An asparagine sat among exposed isoleucines on the strands of the target, offering a polar amide in a largely hydrophobic patch. The target was the Staphylococcus Trk system potassium uptake protein TrkA, possibly a single domain of it, and the binder was a nanobody.

Target sequence: MHPERDMGRRIAHNVASASVLDYLELADEHSIVELKATEKMAGQSIIDLDIRAQYGINIIAIKRGKEFIISPNPNINLEIGDILIMIGHDNDLNRFEKNIATR

Starting nanobody: QVQLVESGGGPVEAGGSLRLSCAASGRTSNILIFAWFRQAPGKEREFLSVLLWPNNFTSIADSVKGRFTMSRDPAKITVYLQMNGLKPEDTAVYYCAALDLSRLRGLRSLRDFDDWGQGTQVTVSS

Predicted structure:
Amino acid sequence: MHPERDMGRRIAHNVASASVLDYLELADEHSIVELKATEKMAGQSIIDLDIRAQYGINIIAIKRGKEFIISPNPNINLEIGDILIMIGHDNDLNRFEKNIATR
Amino acid sequence: QVQLVESGGGPVEAGGSLRLSCAASGRTSNILIFAWFRQAPGKEREFLSVLLWPNNFTSIADSVKGRFTMSRDPAKITVYLQMNGLKPEDTAVYYCAALDLSRLRGLRSLRDFDDWGQGTQVTVSS
Repeated sequence: MHPERDMGRRIAHNVASASVLDYLELADEHSIVELKATEKMAGQSIIDLDIRAQYGINIIAIKRGKEFIISPNPNINLEIGDILIMIGHDNDLNRFEKNIATR
Repeated sequence: QVQLVESGGGPVEAGGSLRLSCAASGRTSNILIFAWFRQAPGKEREFLSVLLWPNNFTSIADSVKGRFTMSRDPAKITVYLQMNGLKPEDTAVYYCAALDLSRLRGLRSLRDFDDWGQGTQVTVSS
């Protein structure tokens, strides 16, 4: 397996999205996703985005530069360049991504 | 190293309930994710549920949603799988797995769970 398999998975789940950088299927219905923080998200906190309550997904970590902020405080403000590592049901992750996609 | 020991399996009649436990020991301070899987004879391993340890976030596979619930006891570093309305097709070996925070270096480090229990047999009679 190798780059072709990883690219195929990205294409199959989120081919139209510029925000999704990578994902890992835990099962057919559940994934871990790396998602680039969009301009809409920058300056907002996890609480402001209401991610857990509205979408049923959760943030494992924020990659900021070279560092990981594990189980981030919900009051942390997202910044441009942040990479969100999120876990949840595929439908919920897709719905979240579509709502925060940059147009 | 983390050692995982599943318990609570056994024979049960259709329509019955079981509660599986997975107790973690060893270097447990860095556990990030617990998960339940099952494997029936001759079949591929099937994902059932996942729990994010720091904040108790859980998610359940569609195939068992409404019947199975995952939970934890933080005082004992133990997770549970409550199984209700059991059917003969739920017969399988049930496995607990854990993923360690210290291995998080990007998405690739989350590809496989680090530690697995030996499994506990659930047998549902009709």

Numbering ran sequentially along each chain, without an antibody scheme. All structures and outcomes were computed predictions, and none was checked by experiment.

The asparagine, target N58, initially met binder L52, N55 and F57 of CDR2. CDR3 laid leucines against target L24, I32, F68 and I70, while framework F47 covered target A27 and H30.

## Mutant 1: F57K

F57K scored below the starting design, which remained the current lead. The binder's phenylalanine had rested on target I57, N58 and I87, and no reliable pose emerged with lysine. A flexible, charged chain was probably a poor replacement for a ring lying against isoleucines.

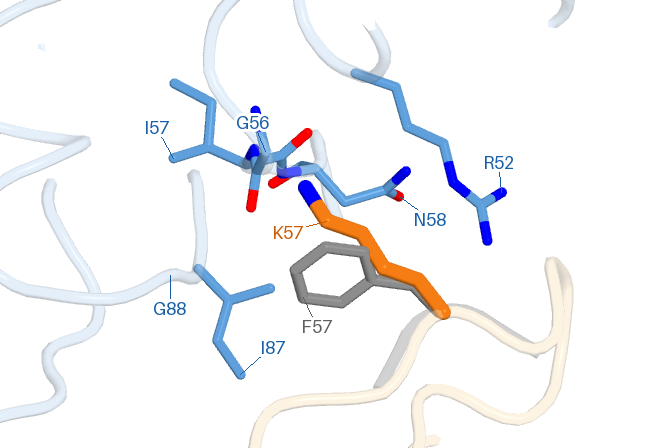
F57K laid onto the earlier pose, with the old side chain gray, the new one orange and target residues, including I57, N58 and I87, blue. These views use one predicted model apiece and draw its polar contacts as dashes; a bond that most other predictions lack is treated as absent in the text.

## Mutant 2: L107Y

L107Y in CDR3 left the score about level and was not kept. Leucine had touched target L24, whereas tyrosine found no lasting partner and the binder shifted. Either that contact was worth little in this pose, or the shift compensated for it.

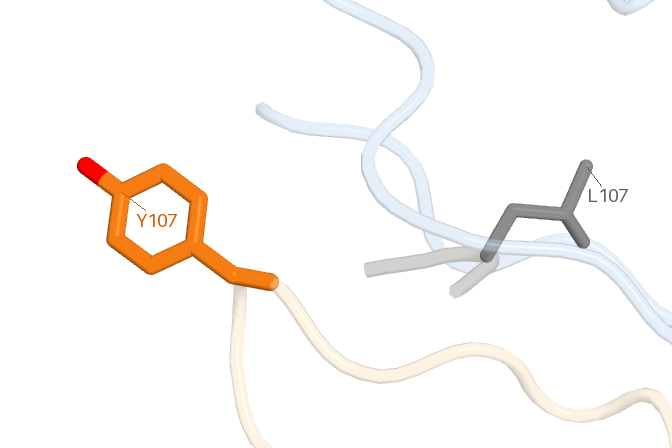
L107Y, with the old binder laid onto the new pose and no target residue near enough to draw.

## Mutant 3: N55D and L104Y

With N55D and L104Y the modelled interaction got stronger, and this mutant became the current lead. Binder D55 preserved the hydrogen bond to target N58 and added a salt bridge to target R52. Binder Y104 still lay against target F68, but also reached I85 and hydrogen-bonded to E34, as suits a ring tipped with a hydroxyl.

The pose moved too, bringing binder I31 onto target I70 and S71, and binder L107 onto target V33. Neither substitution could be credited alone.

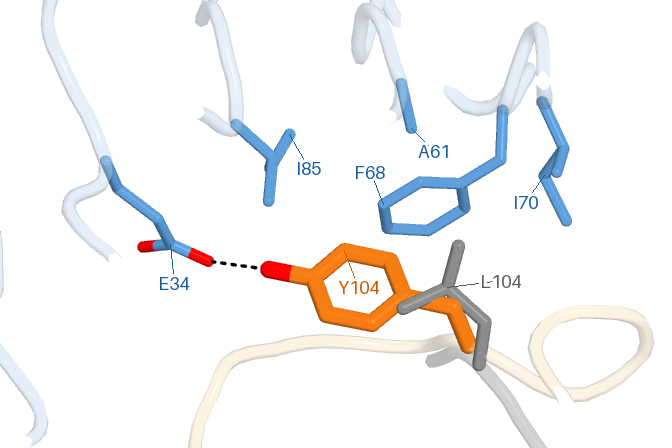
L104Y beside target E34, F68, I70 and I85.

## Mutant 4: F57Y and G106S

The pair F57Y and G106S was inferior to the current lead by the score. Binder F57 had been seated against target R52, G56, I57, N58 and I87, while G106 in CDR3 only grazed target E34 and F68. The mutant could not be placed with confidence. The added hydroxyl may have fitted badly, or the loop may have needed glycine's flexibility.

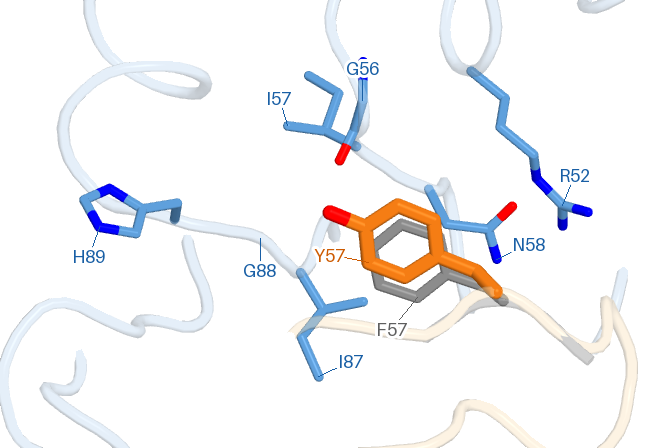
F57Y laid onto the earlier pose, among target R52, G56, I57, N58 and I87.

## Mutant 5: L52D

L52D scored far above the current lead and replaced it. Leucine at this CDR2 position had contacted target I60; aspartate held that contact and added a hydrogen bond to target N58. Nearby, binder D55 exchanged its salt bridge with target R52 for a backbone hydrogen bond. Target S71 gained a hydrogen bond from D55 and contact with binder P54, while losing binder I31.

The large gain belonged to a single substitution, plausibly because a short hydrogen-bond acceptor complemented the target's amide and let the loop settle differently.

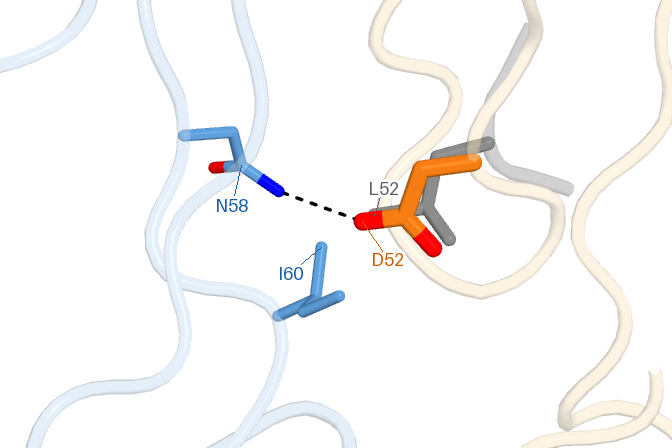
L52D next to target N58 and I60.

## Mutant 6: L101I and F113L

Combining L101I and F113L in CDR3 made the modelled interaction much weaker. Binder residue 101 moved from target I60 to F68 and I70, and the smaller L113 lost phenylalanine's contact with target L26. Backbone hydrogen bonds to target R52 and E34 also disappeared, despite new packing elsewhere. This mutant alone could not show which substitution was responsible.

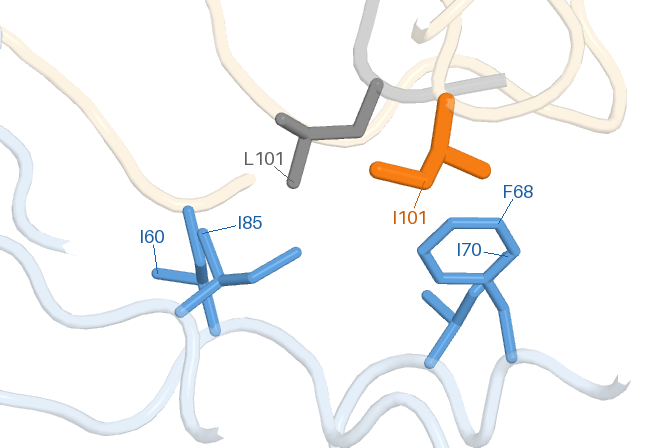
L101I among target I60, F68, I70 and I85.

## Mutant 7: N30D

N30D in CDR1 scored below the current lead. Neither side chain engaged the target steadily, although binder I33 lost its contact with target I87. The contacts offered no clear explanation.

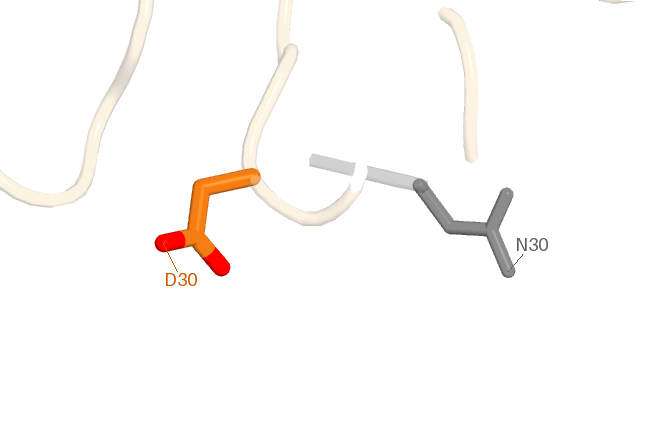
N30D, with the old binder laid onto the new pose and no target residue within drawing range.

## Mutant 8: L99I

By the score, L99I was far inferior. This CDR3 leucine had only brushed target I32, and isoleucine made no stable contact. A backbone hydrogen bond to target H30 appeared, but binder Y104 lost its bond to target E34, and binder I33 and L101 left target I87 and I60, respectively. Branching closer to the backbone may have disturbed a residue that supported the loop.

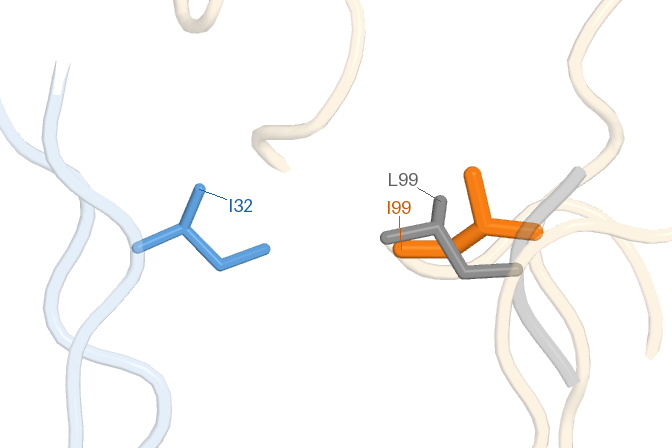
L99I near target I32.

## Mutant 9: Y104L and L107I

Y104L with L107I scored far below the current lead. Restoring leucine at binder position 104 preserved packing against target F68 and I85 but removed the hydrogen bond to E34. Binder L107 had by now spread across target D22, Y23, L24, I32, V33 and E34; isoleucine lost I32, V33 and a backbone hydrogen bond to E34. Both changes loosened the modelled hold on that strand, and either could have been costly.

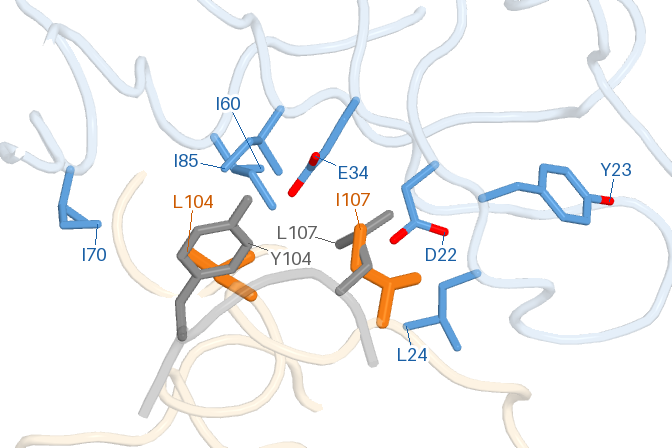
Y104L and L107I with target D22, Y23, L24, E34 and I85.

## Mutant 10: I31N and L101I

I31N together with L101I was superior by the score, and both were carried forward in the current lead. In CDR1, N31 touched target I70 as isoleucine had. Binder I101 retained target I60 and added F68 and I70, spanning a hydrophobic cluster, while binder I33 left target I87.

The wider packing was a plausible source of the gain, though I31N could have contributed. The result also cast suspicion on F113L in mutant 6.

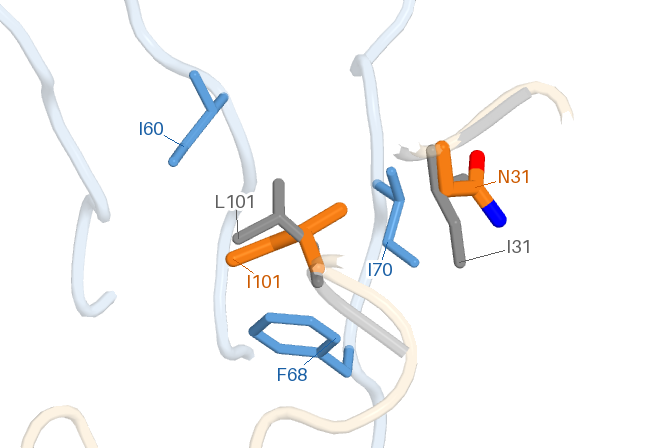
I31N and L101I beside target I60, F68 and I70.

## Mutant 11: S102I

The modelled interaction got weaker with S102I. The CDR3 serine had scarcely reached target I70, whereas isoleucine lay against both F68 and I70. Extra hydrophobic contact was therefore no guarantee of improvement, and the contacts left the penalty unexplained.

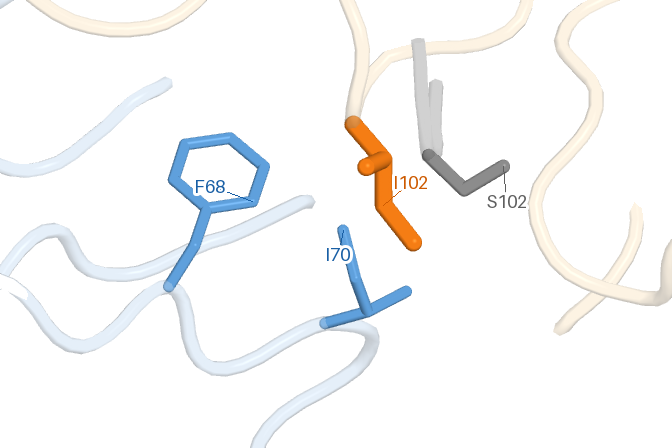
S102I alongside target F68 and I70.

## Mutant 12: S59L and L107H

The mutant carrying S59L and L107H was far inferior by the score. In CDR2, leucine replaced serine's hydrogen bond to target H30 with packing against H30, I87 and G88. Binder H107 gave up leucine's broad footprint and merely skimmed target E34 and K63. The pose shifted, and hydrogen bonds to target R52 and E34 were lost. Either position may have been given unsuitable chemistry.

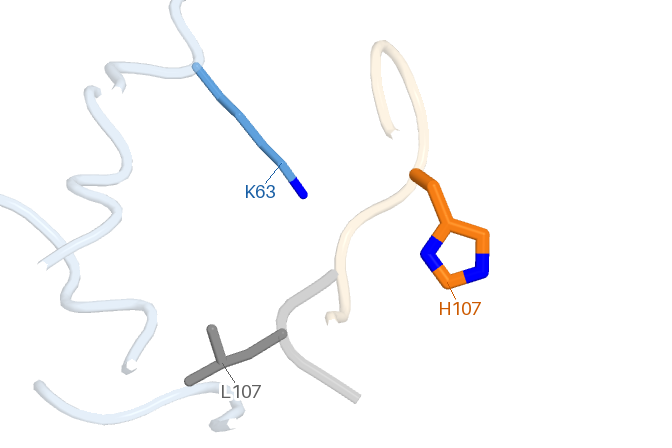
L107H near target K63, with the old binder laid onto the new pose.

## Mutant 13: N31L

N31L scored below the current lead. Both side chains contacted target I70, so the contacts did not account for the difference. A polar residue may simply have suited this CDR1 position, consistent with the earlier gain that included I31N.

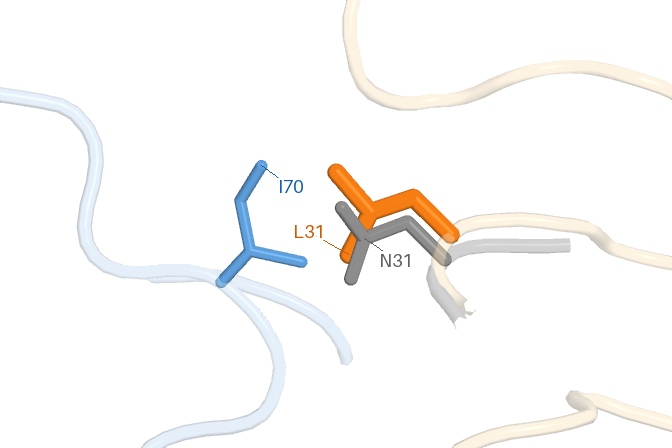
N31L against target I70.

## Mutant 14: N31R and R108Y

N31R and R108Y together weakened the modelled interaction. Binder R31 still met target I70, but Y108 in CDR3 lost arginine's salt bridge to target D22 and found no replacement. Binder D55 also lost its bond to target S71, and binder I101 left target F68. The missing charge pair was a likely cost, though it was not isolated.

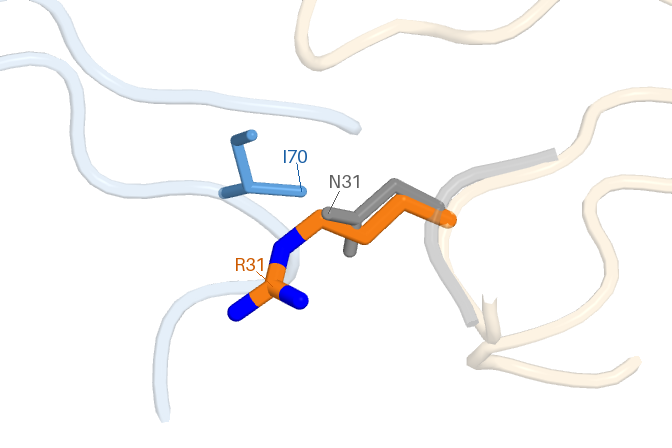
N31R beside target I70.

## Mutant 15: P54L and F113W

P54L with F113W was inferior by the score. Binder residue 54 stayed on target S71 and residue 113 on target L26, while binder S59 added packing against target H30. Nothing in these contacts explained the decline; losing proline's rigidity or accommodating a larger ring might have mattered.

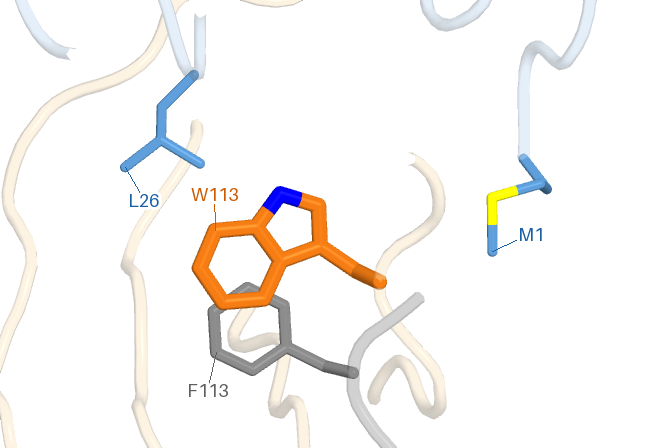
F113W near target M1 and L26.

## Mutant 16: I33M and R108Y

The modelled interaction became much weaker with I33M and R108Y. In CDR1, isoleucine had only grazed target I60, and methionine reached target I32 and I87. However, the salt bridge to target D22 vanished again, and binder F113 lost target L26. Both mutants containing R108Y thus fared poorly, although each carried another substitution.

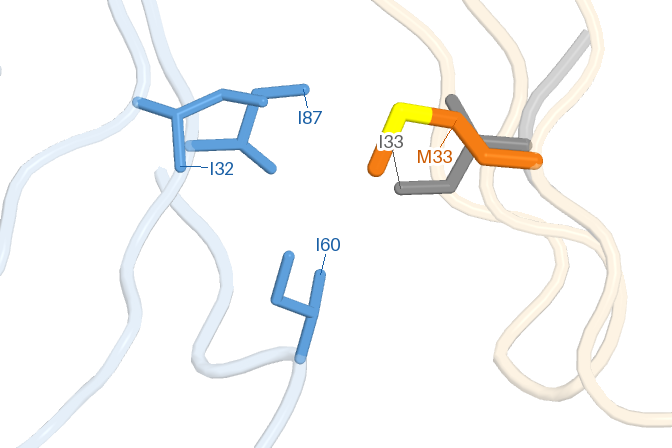
I33M among target I32, I60 and I87.

## Mutant 17: D55E

D55E scored below the current lead. The binder's glutamate kept the backbone hydrogen bond to target R52 and the bond to S71, but touched N58 without hydrogen-bonding to it. Since the charge was unchanged, the extra methylene probably spoiled the alignment with that amide.

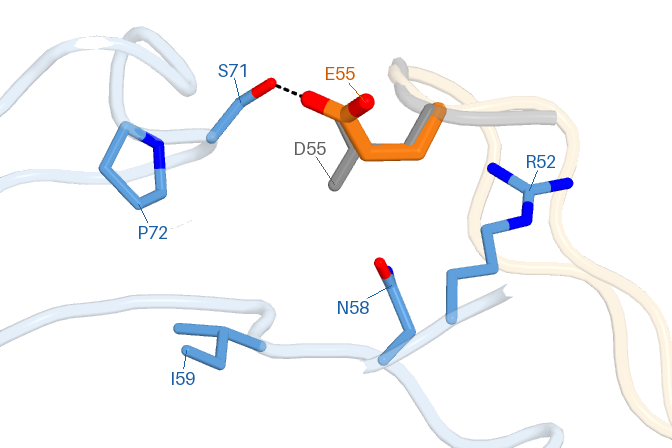
D55E with target R52, N58 and S71.

## Mutant 18: S59F

S59F proved far inferior by the score. The ring lay against target H30, I87 and G88, at the expense of serine's hydrogen bond to H30. Bonds from binder N56 to target R52 and binder D62 to target H89 also went. Echoing mutant 12, this single substitution suggested that position 59 needed a small polar side chain.

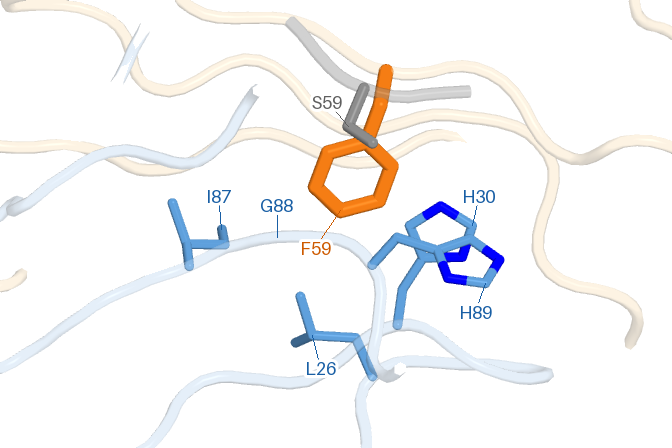
S59F among target L26, H30, I87, G88 and H89.

## Mutant 19: I101V

I101V scored about the same as the current lead and was not adopted. The shorter valine held target F68 and I70 but lost I60, while binder R108 gained a hydrogen bond to the backbone of target Y23. The loss and gain may have balanced.

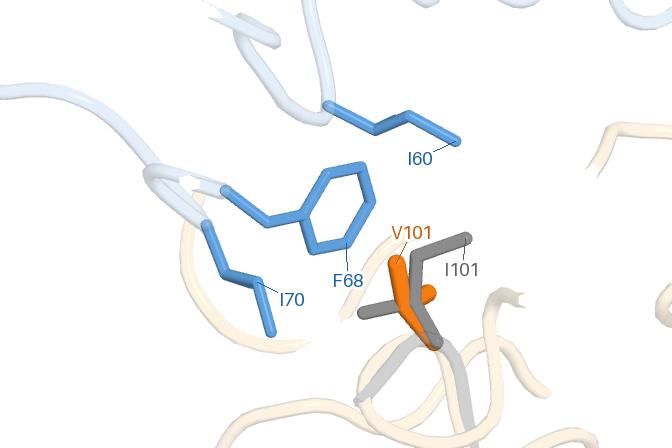
I101V beside target I60, F68 and I70.

## The final design and the target's preferences

The best design was mutant 10, carrying I31N, L52D, N55D, L101I and L104Y. It scored far above the start, and its interface was predicted with confidence.

Final sequence: QVQLVESGGGPVEAGGSLRLSCAASGRTSNNLIFAWFRQAPGKEREFLSVLDWPDNFTSIADSVKGRFTMSRDPAKITVYLQMNGLKPEDTAVYYCAALDISRYRGLRSLRDFDDWGQGTQVTVSS

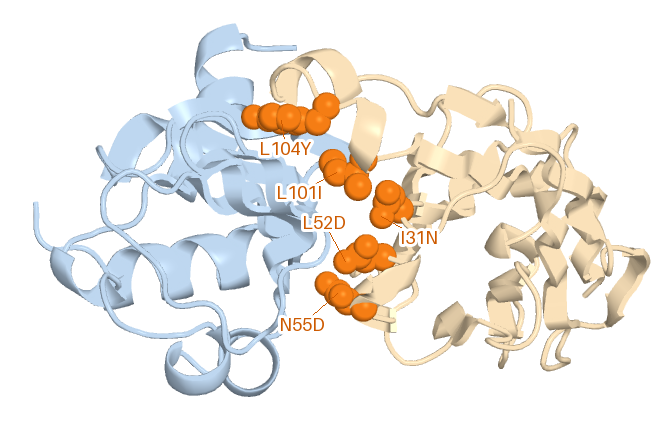
The whole final complex, with the target pale blue, the binder pale orange and side chains that differ from the start as orange spheres.

The predictions favored short polar side chains around an aromatic anchor in CDR2. Binder D52 and D55 hydrogen-bonded to target N58, with L52D the clearest single gain, while binder F57 covered the neighboring isoleucines and S59 bonded to target H30.

In CDR3 they favored fitted hydrophobic groups with polar contacts alongside: isoleucine or valine at 101 against target F68 and I70, tyrosine at 104 reaching target E34, and leucine at 107 across target L24 and I32. Binder L99 was best left alone. Support for Y104 and L107, for R108 opposite target D22 and for F113 on target L26 came from paired substitutions and was less certain.

The predictions disfavored lysine at binder position 57, bulk at 59, a longer acid at 55, aspartate at 30, leucine at 31 and isoleucine at 102. Added packing tended not to pay where it displaced a hydrogen bond.